Designing a minibinder against a flavin reductase like protein

How can a small protein grip a surface where greasy side chains lie among charges of both signs? The target, a flavin reductase like domain-containing protein from a Chloroflexota bacterium, offers a phenylalanine and an isoleucine surrounded by lysines and acids. Covering them means also accommodating their polar neighbors.

Target sequence: MVLIIFQMIMNDQNLKDAWAAFPTGVSIITSKDFHGECHGMTANSIMSFSIDPPLVLISVAKSRESNILIKKHRKFGLNILNSDQNEIANFYSAPSEKKIINKINWDLVKYNEVYLISNSLVKMACNVVKQYDHADHTLFIGSVFKLEVEKRKPLIWYDRKYAELV

Starting binder, 87 residues: GADEEIERLKAEFFSGGLSYKEKVKLGAKTYLKRYKEEKGYDTDNDDEDDFEDEESALSLVLDMALYQPSPRLRALAAALAAELAAQ

Computed backbone of the complex, before any changes:
Amino acid sequence: MVLIIFQMIMNDQNLKDAWAAFPTGVSIITSKDFHGECHGMTANSIMSFSIDPPLVLISVAKSRESNILIKKHRKFGLNILNSDQNEIANFYSAPSEKKIINKINWDLVKYNEVYLISNSLVKMACNVVKQYDHADHTLFIGSVFKLEVEKRKPLIWYDRKYAELV
Amino acid sequence: GADEEIERLKAEFFSGGLSYKEKVKLGAKTYLKRYKEEKGYDTDNDDEDDFEDEESALSLVLDMALYQPSPRLRALAAALAAELAAQ
Repeated sequence: MVLIIFQMIMNDQNLKDAWAAFPTGVSIITSKDFHGECHGMTANSIMSFSIDPPLVLISVAKSRESNILIKKHRKFGLNILNSDQNEIANFYSAPSEKKIINKINWDLVKYNEVYLISNSLVKMACNVVKQYDHADHTLFIGSVFKLEVEKRKPLIWYDRKYAELV
Repeated sequence: GADEEIERLKAEFFSGGLSYKEKVKLGAKTYLKRYKEEKGYDTDNDDEDDFEDEESALSLVLDMALYQPSPRLRALAAALAAELAAQ
């Protein structure tokens, strides 16, 4: 049998499959919208950047409304979800036009124009201190000015589905 | 229309004696107002559309010219980007 060695060709699906193999937490990036209400985007493209000063990094696609809102307001919330909050993750992963008009059934808190999701595993309110545009994404570096952490099990995303820590 | 908004912007660029930074912020504000109209936001508070940061304002216009899903808003952003490049 002749073994045909296929060189892996970079394409969108191969890259998506590679990232599906990487388990992550689940977060909501929150912003004030132009009604003054909370806009949210489900994301896992977040990174701890520095402890002192307290900095986080997020990656936001330029096609998302959150990209416009964060550029305009220079603020965002970072809300790491717990294992009971998959409904929140599902809601904020839908396109803005398809989100249910009915009001949300979870509570928000507000700090200096930043909305945060109550009872999240981690809540961080951030001011943008730097941004870098490249290709179809913007990297935002946020300085954390409000931080709350709760003792709960994290919501996990792995292999395109929610999972739990054992 | 995008054509009418660009013509108003051009008139403001010539009549106001604006610096490049001021032109960038005005272009971003023009885009934002039309974005808010298309999305059904209230556009009555002009001051809320002002940008404090030129880098963020320019970033918005250039990025939306390529990546805005709405063809109408993308065309407006592209026309604004072209006009700013001519300054």

The structures here are computed, and every statement about binding is inferred from them without measurement. Each step alters the best binder so far, called the reference, which is initially the starting design. Substitutions are always in the binder.

Step 1. What does K36R/Y67I do to binding?

Prediction: The design ranks far worse, and the substitutions are dropped. In the reference, K36 in helix 2 rests against target F34. Y67 in helix 3 lies against target K62, A135 and D136 and hydrogen bonds to the A135 backbone. Isoleucine cannot make that side-chain bond, but the variant has no reliable placement to show which change matters.

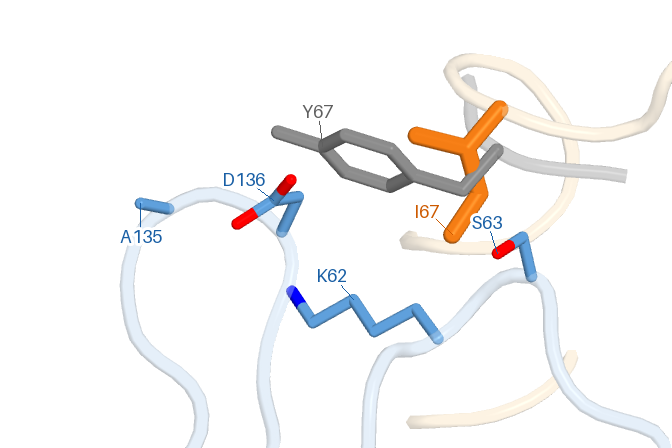
Y67I near target K62, A135 and D136, with the old side chain gray, the new one orange and target residues blue. In every panel, a dashed line is a polar contact in that particular model; the discussion ignores those that don't recur across predictions.

Step 2. How does S59A/Y67R fare?

Prediction: Computed binding goes down sharply, leaving the reference unchanged. S59 in helix 3 hydrogen bonds to target K71, Q131 and D133. Alanine lacks its hydroxyl, while arginine at 67 brings positive charge toward target K62. Either could explain why no convincing complex emerges.

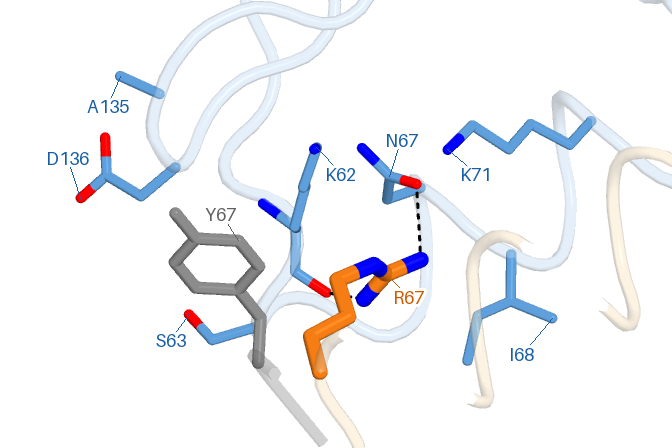
Y67R with target K62, A135 and D136.

Step 3. What follows from K36Y/Y67H?

Prediction: The modelled interface deteriorates badly, and the pair is discarded. Tyrosine puts a bulky ring by target F34, and histidine may be too short to reach the target A135 backbone. With the binder's position uncertain, both explanations remain guesses.

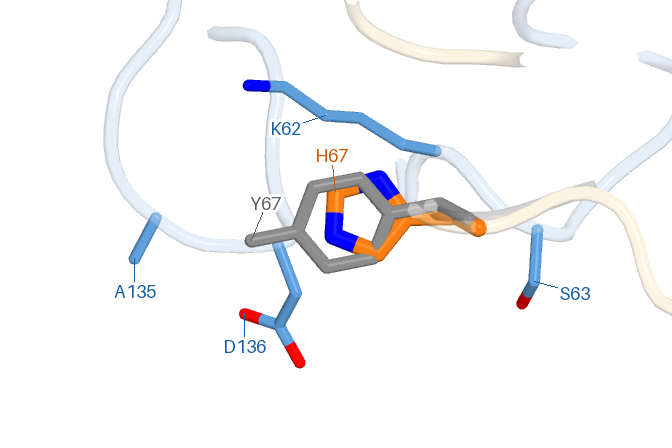
Y67H laid onto the earlier design's pose, near target K62, A135 and D136.

Step 4. What is the effect of S56T/P69V?

Prediction: The pair is computed to be very unfavorable and is not kept. S56 in helix 3 hydrogen bonds to target R74 and Q131, and loop residue P69 touches target S63. Threonine retains a hydroxyl but adds a branch, while valine removes proline's backbone constraint. Modest as these changes look, the binder no longer docks convincingly.

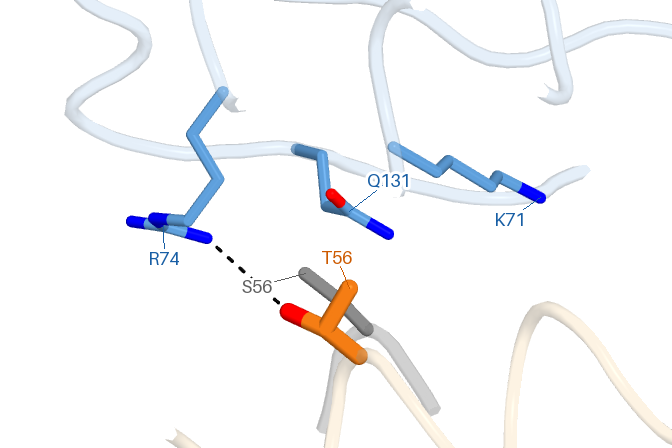
S56T beside target K71, R74 and Q131.

Step 5. How does K36M/S56D compare?

Prediction: It ranks far worse, so the reference stands. Methionine could in principle cover target F34, and aspartate could pair with target R74, but no trustworthy arrangement results. Complementary charge on paper does not guarantee a fit, although either substitution could be responsible.

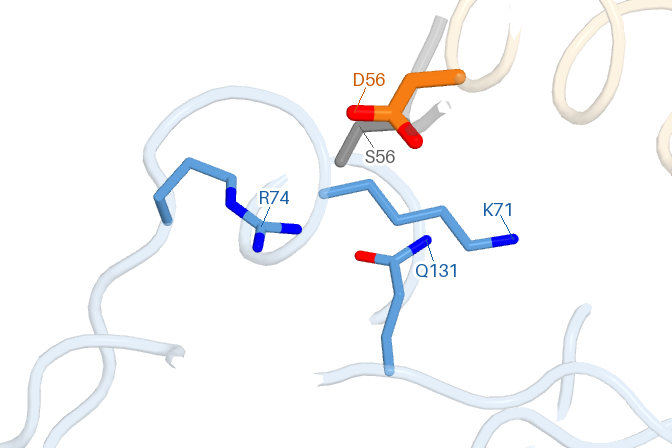
S56D beside target K71, R74 and Q131.

Step 6. What happens with L32F/Y35W?

Prediction: Computed binding falls steeply, and neither is retained. In helix 2, L32 contacts target F34 and K72, while Y35 covers target F34, E65 and I68 and hydrogen bonds to E65. The larger rings may crowd this patch, and tryptophan lacks the hydroxyl. The variant's binding mode is unresolved.

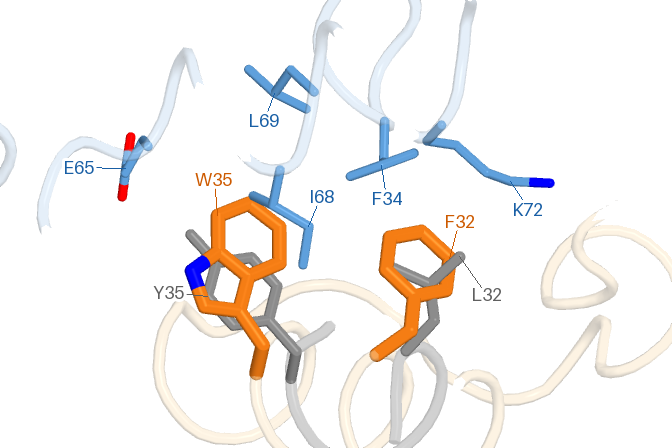
L32F/Y35W among target F34, E65, I68 and K72.

Step 7. What does E55D/S59D bring?

Prediction: This is predicted to weaken binding greatly and is set aside. E55 in helix 3 only grazes target Q131, whereas S59 is closely engaged. Aspartate at 59 cannot donate a hydrogen bond as serine does and may repel target D133, but the model is too uncertain to confirm this.

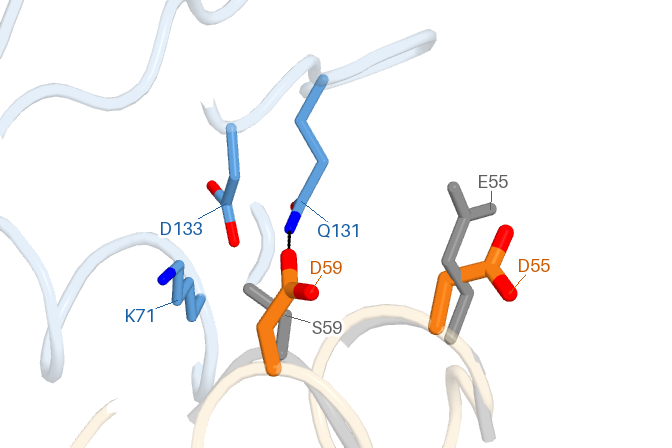
E55D/S59D near target K71, Q131 and D133.

Step 8. Where does M64G/Y67R rank?

Prediction: It ranks worse and is not adopted. M64 in helix 3 lies against target K62 and I68, and glycine gives up both contacts. R67 keeps the bond to the target A135 backbone but sits near the like charge of target K62. Elsewhere, binder S59 loses its bond to target Q131, and packing by binder Y35 and L60 thins. Since R67 can occupy a defined complex here, S59A becomes a likelier suspect in step 2.

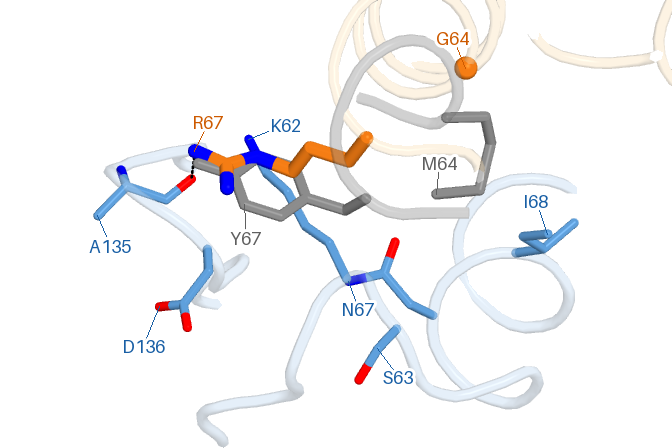
M64G/Y67R with target K62, I68, A135 and D136.

Step 9. What does M64Q do alone?

Prediction: Computed binding is essentially unchanged, and the reference keeps methionine. Glutamine still lies against target I68 and exchanges packing on target K62 for a hydrogen bond to its backbone. The position apparently accepts a polar side chain of similar length.

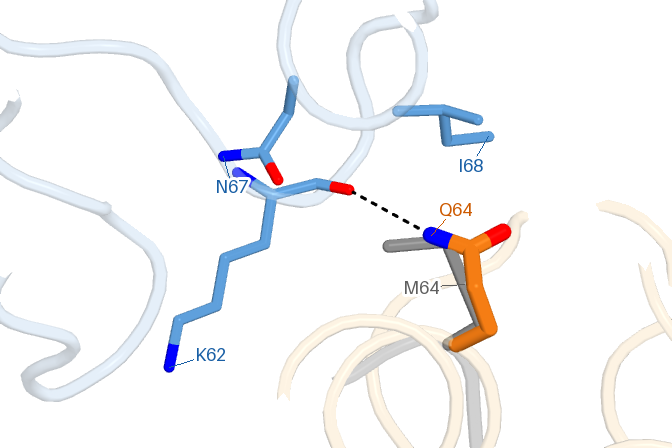
M64Q near target K62, N67 and I68.

Step 10. What is the outcome of L32M/K36I?

Prediction: The modelled interface deteriorates severely, so the pair is left behind. Both original residues touch target F34. Flexible methionine and branched isoleucine are hydrophobic, yet give no dependable complex, suggesting that greasiness alone is insufficient around this ring.

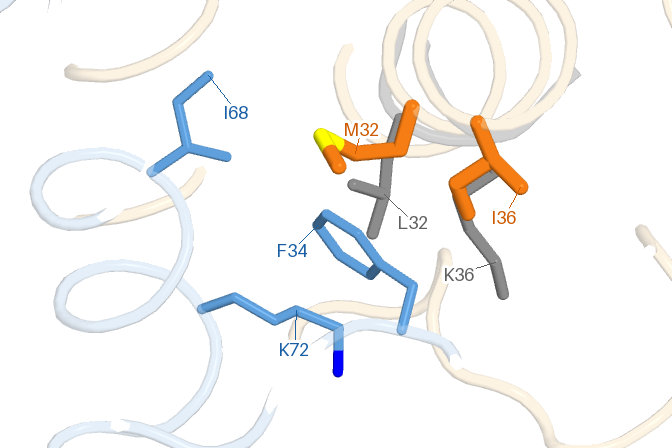
L32M/K36I near target F34, I68 and K72.

Step 11. How does K36V fare by itself?

Prediction: It is computed to be unfavorable, and lysine stays. Valine still touches target F34, but the binder's acidic loop changes its hold: backbone bonds from E48 and D50 to target K72 give way to one from D49. Binder S59 also stops packing against target K71. The long lysine may help position the loop, an indirect role that its own contact would not reveal.

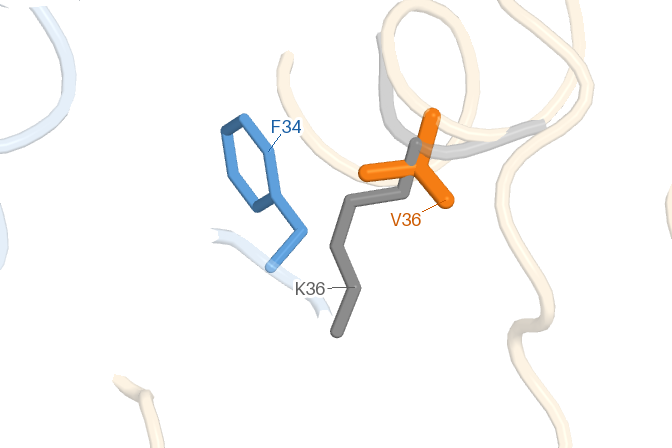
K36V beside target F34.

Step 12. What comes of Y41N/S56V?

Prediction: Computed binding drops a long way, and the reference remains. Loop residue Y41 covers target F34 and H35 and hydrogen bonds to target E65. Asparagine offers much less surface and reach, and valine at 56 has no hydroxyl for target R74 and Q131. No clear docking survives, and the two effects cannot be separated.

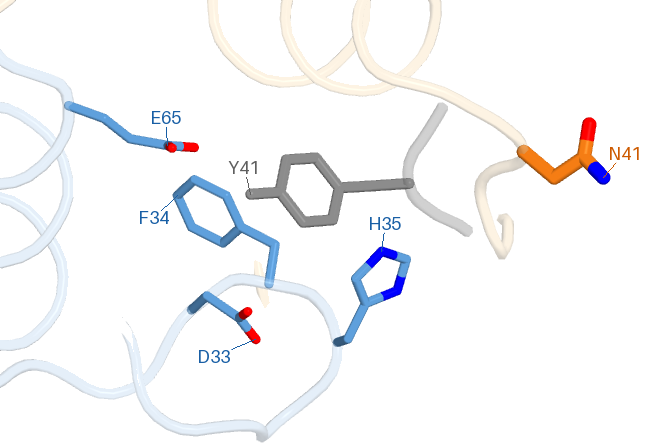
Y41N laid onto the earlier design's pose, near target F34, H35 and E65.

Step 13. What does Y35V/D49W do?

Prediction: The variant ranks far worse and is discarded. Valine removes the ring and hydroxyl that engage target F34, E65 and I68. Tryptophan adds bulk to the loop where D49 merely brushes target K72. Losing Y35 seems the larger disturbance, but the binder cannot be placed well enough to tell.

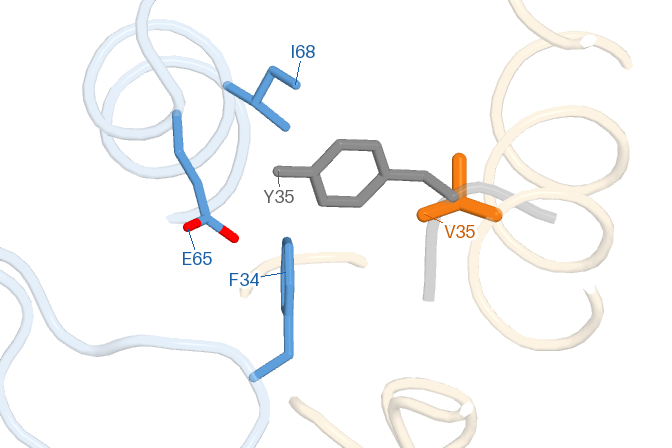
Y35V laid onto the earlier design's pose, near target F34, E65 and I68.

Step 14. What is the effect of D63N?

Prediction: It is predicted to weaken binding and is not carried forward. D63 in helix 3 forms salt bridges with target K62 and K71 but lies near acidic target D133. Asparagine gives up the bridges and hydrogen bonds to D133, while its backbone bonds to K62. Binder E55, S56 and Q68 gain contacts, whereas binder S59, L60 and P69 lose some. That rearrangement may contribute to the cost.

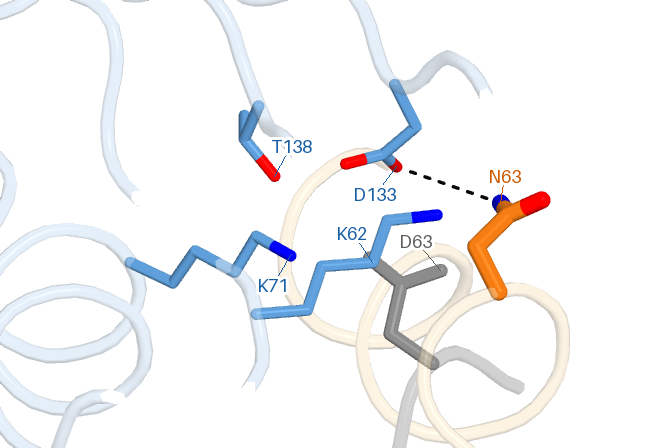
D63N among target K62, K71 and D133.

Step 15. How does R34E compare?

Prediction: Computed binding goes up, and this becomes the reference. Neither side chain at this helix 2 position makes lasting contact with the target, and binder L60 even loses its packing against target K71. The contacts do not explain the gain. An effect on overall charge or the binder's own fold is possible.

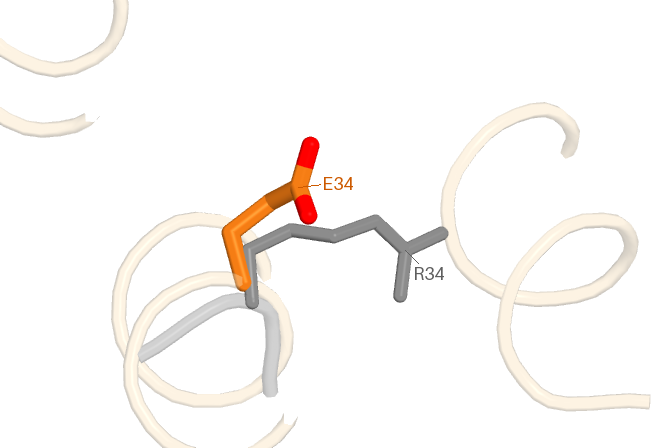
R34E, with no target residue close enough to be drawn.

Step 16. What follows from adding E37V/Q68S?

Prediction: The modelled interface improves, and both join R34E in the reference. Position 37 in helix 2 stays clear of the target, and serine in the loop at 68 gives up glutamine's glancing contact with target I68. Binder S56 now packs against target K71. Any benefit seems indirect and cannot be assigned to either substitution.

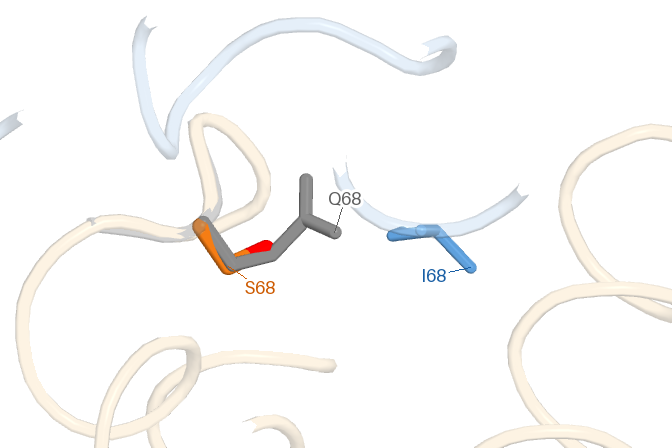
Q68S near target I68.

Step 17. What happens on adding D44S/D63A?

Prediction: The pair is computed to be favorable and enters the reference. Loop position 44 has no stable target contact before or after. A63 still touches target K62 but loses the salt bridges and the nearby repulsion from target D133, and binder S56 no longer packs against target K71. Asparagine also removed the charge yet ranked worse, so charge relief alone is an incomplete explanation. Alanine's small size and helix preference may help, or D44S may supply the gain.

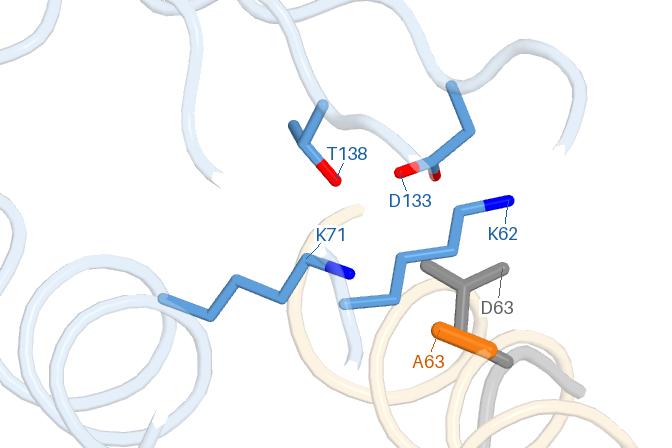
D63A among target K62, K71 and D133.

The best design overall carries R34E/E37V/D44S/D63A/Q68S. It ranks far better than the start, with a confidently predicted interface.

Final sequence: GADEEIERLKAEFFSGGLSYKEKVKLGAKTYLKEYKVEKGYDTSNDDEDDFEDEESALSLVLAMALYSPSPRLRALAAALAAELAAQ

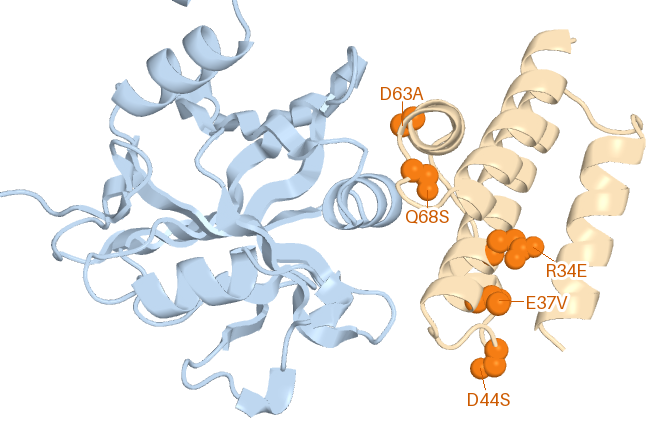
The final complex, with the target pale blue, the binder pale orange and side chains that differ from the start as orange spheres.

What does this target want from a binder? The predictions favor surrounding target F34 with binder L32, Y35, K36 and Y41, with the tyrosine hydroxyls bonded to target E65 and the loop backbone at E48 and D50 holding target K72. On helix 3, they favor small hydroxyl side chains at 56 and 59 for target K71, R74, Q131 and D133. Binder L60 and methionine or glutamine at 64 cover target I68, while Y67 reaches the target A135 backbone and P69 meets target S63. Alanine suits position 63, at least alongside D44S, so salt bridges there appear dispensable.

The predictions disfavor valine at 36 and asparagine at 63. They also caution against replacing the interface tyrosines and serines, enlarging L32 or stripping the side chain from 64, though that evidence comes from paired substitutions. The computed gains come with those anchors intact and changes mostly outside the direct contacts.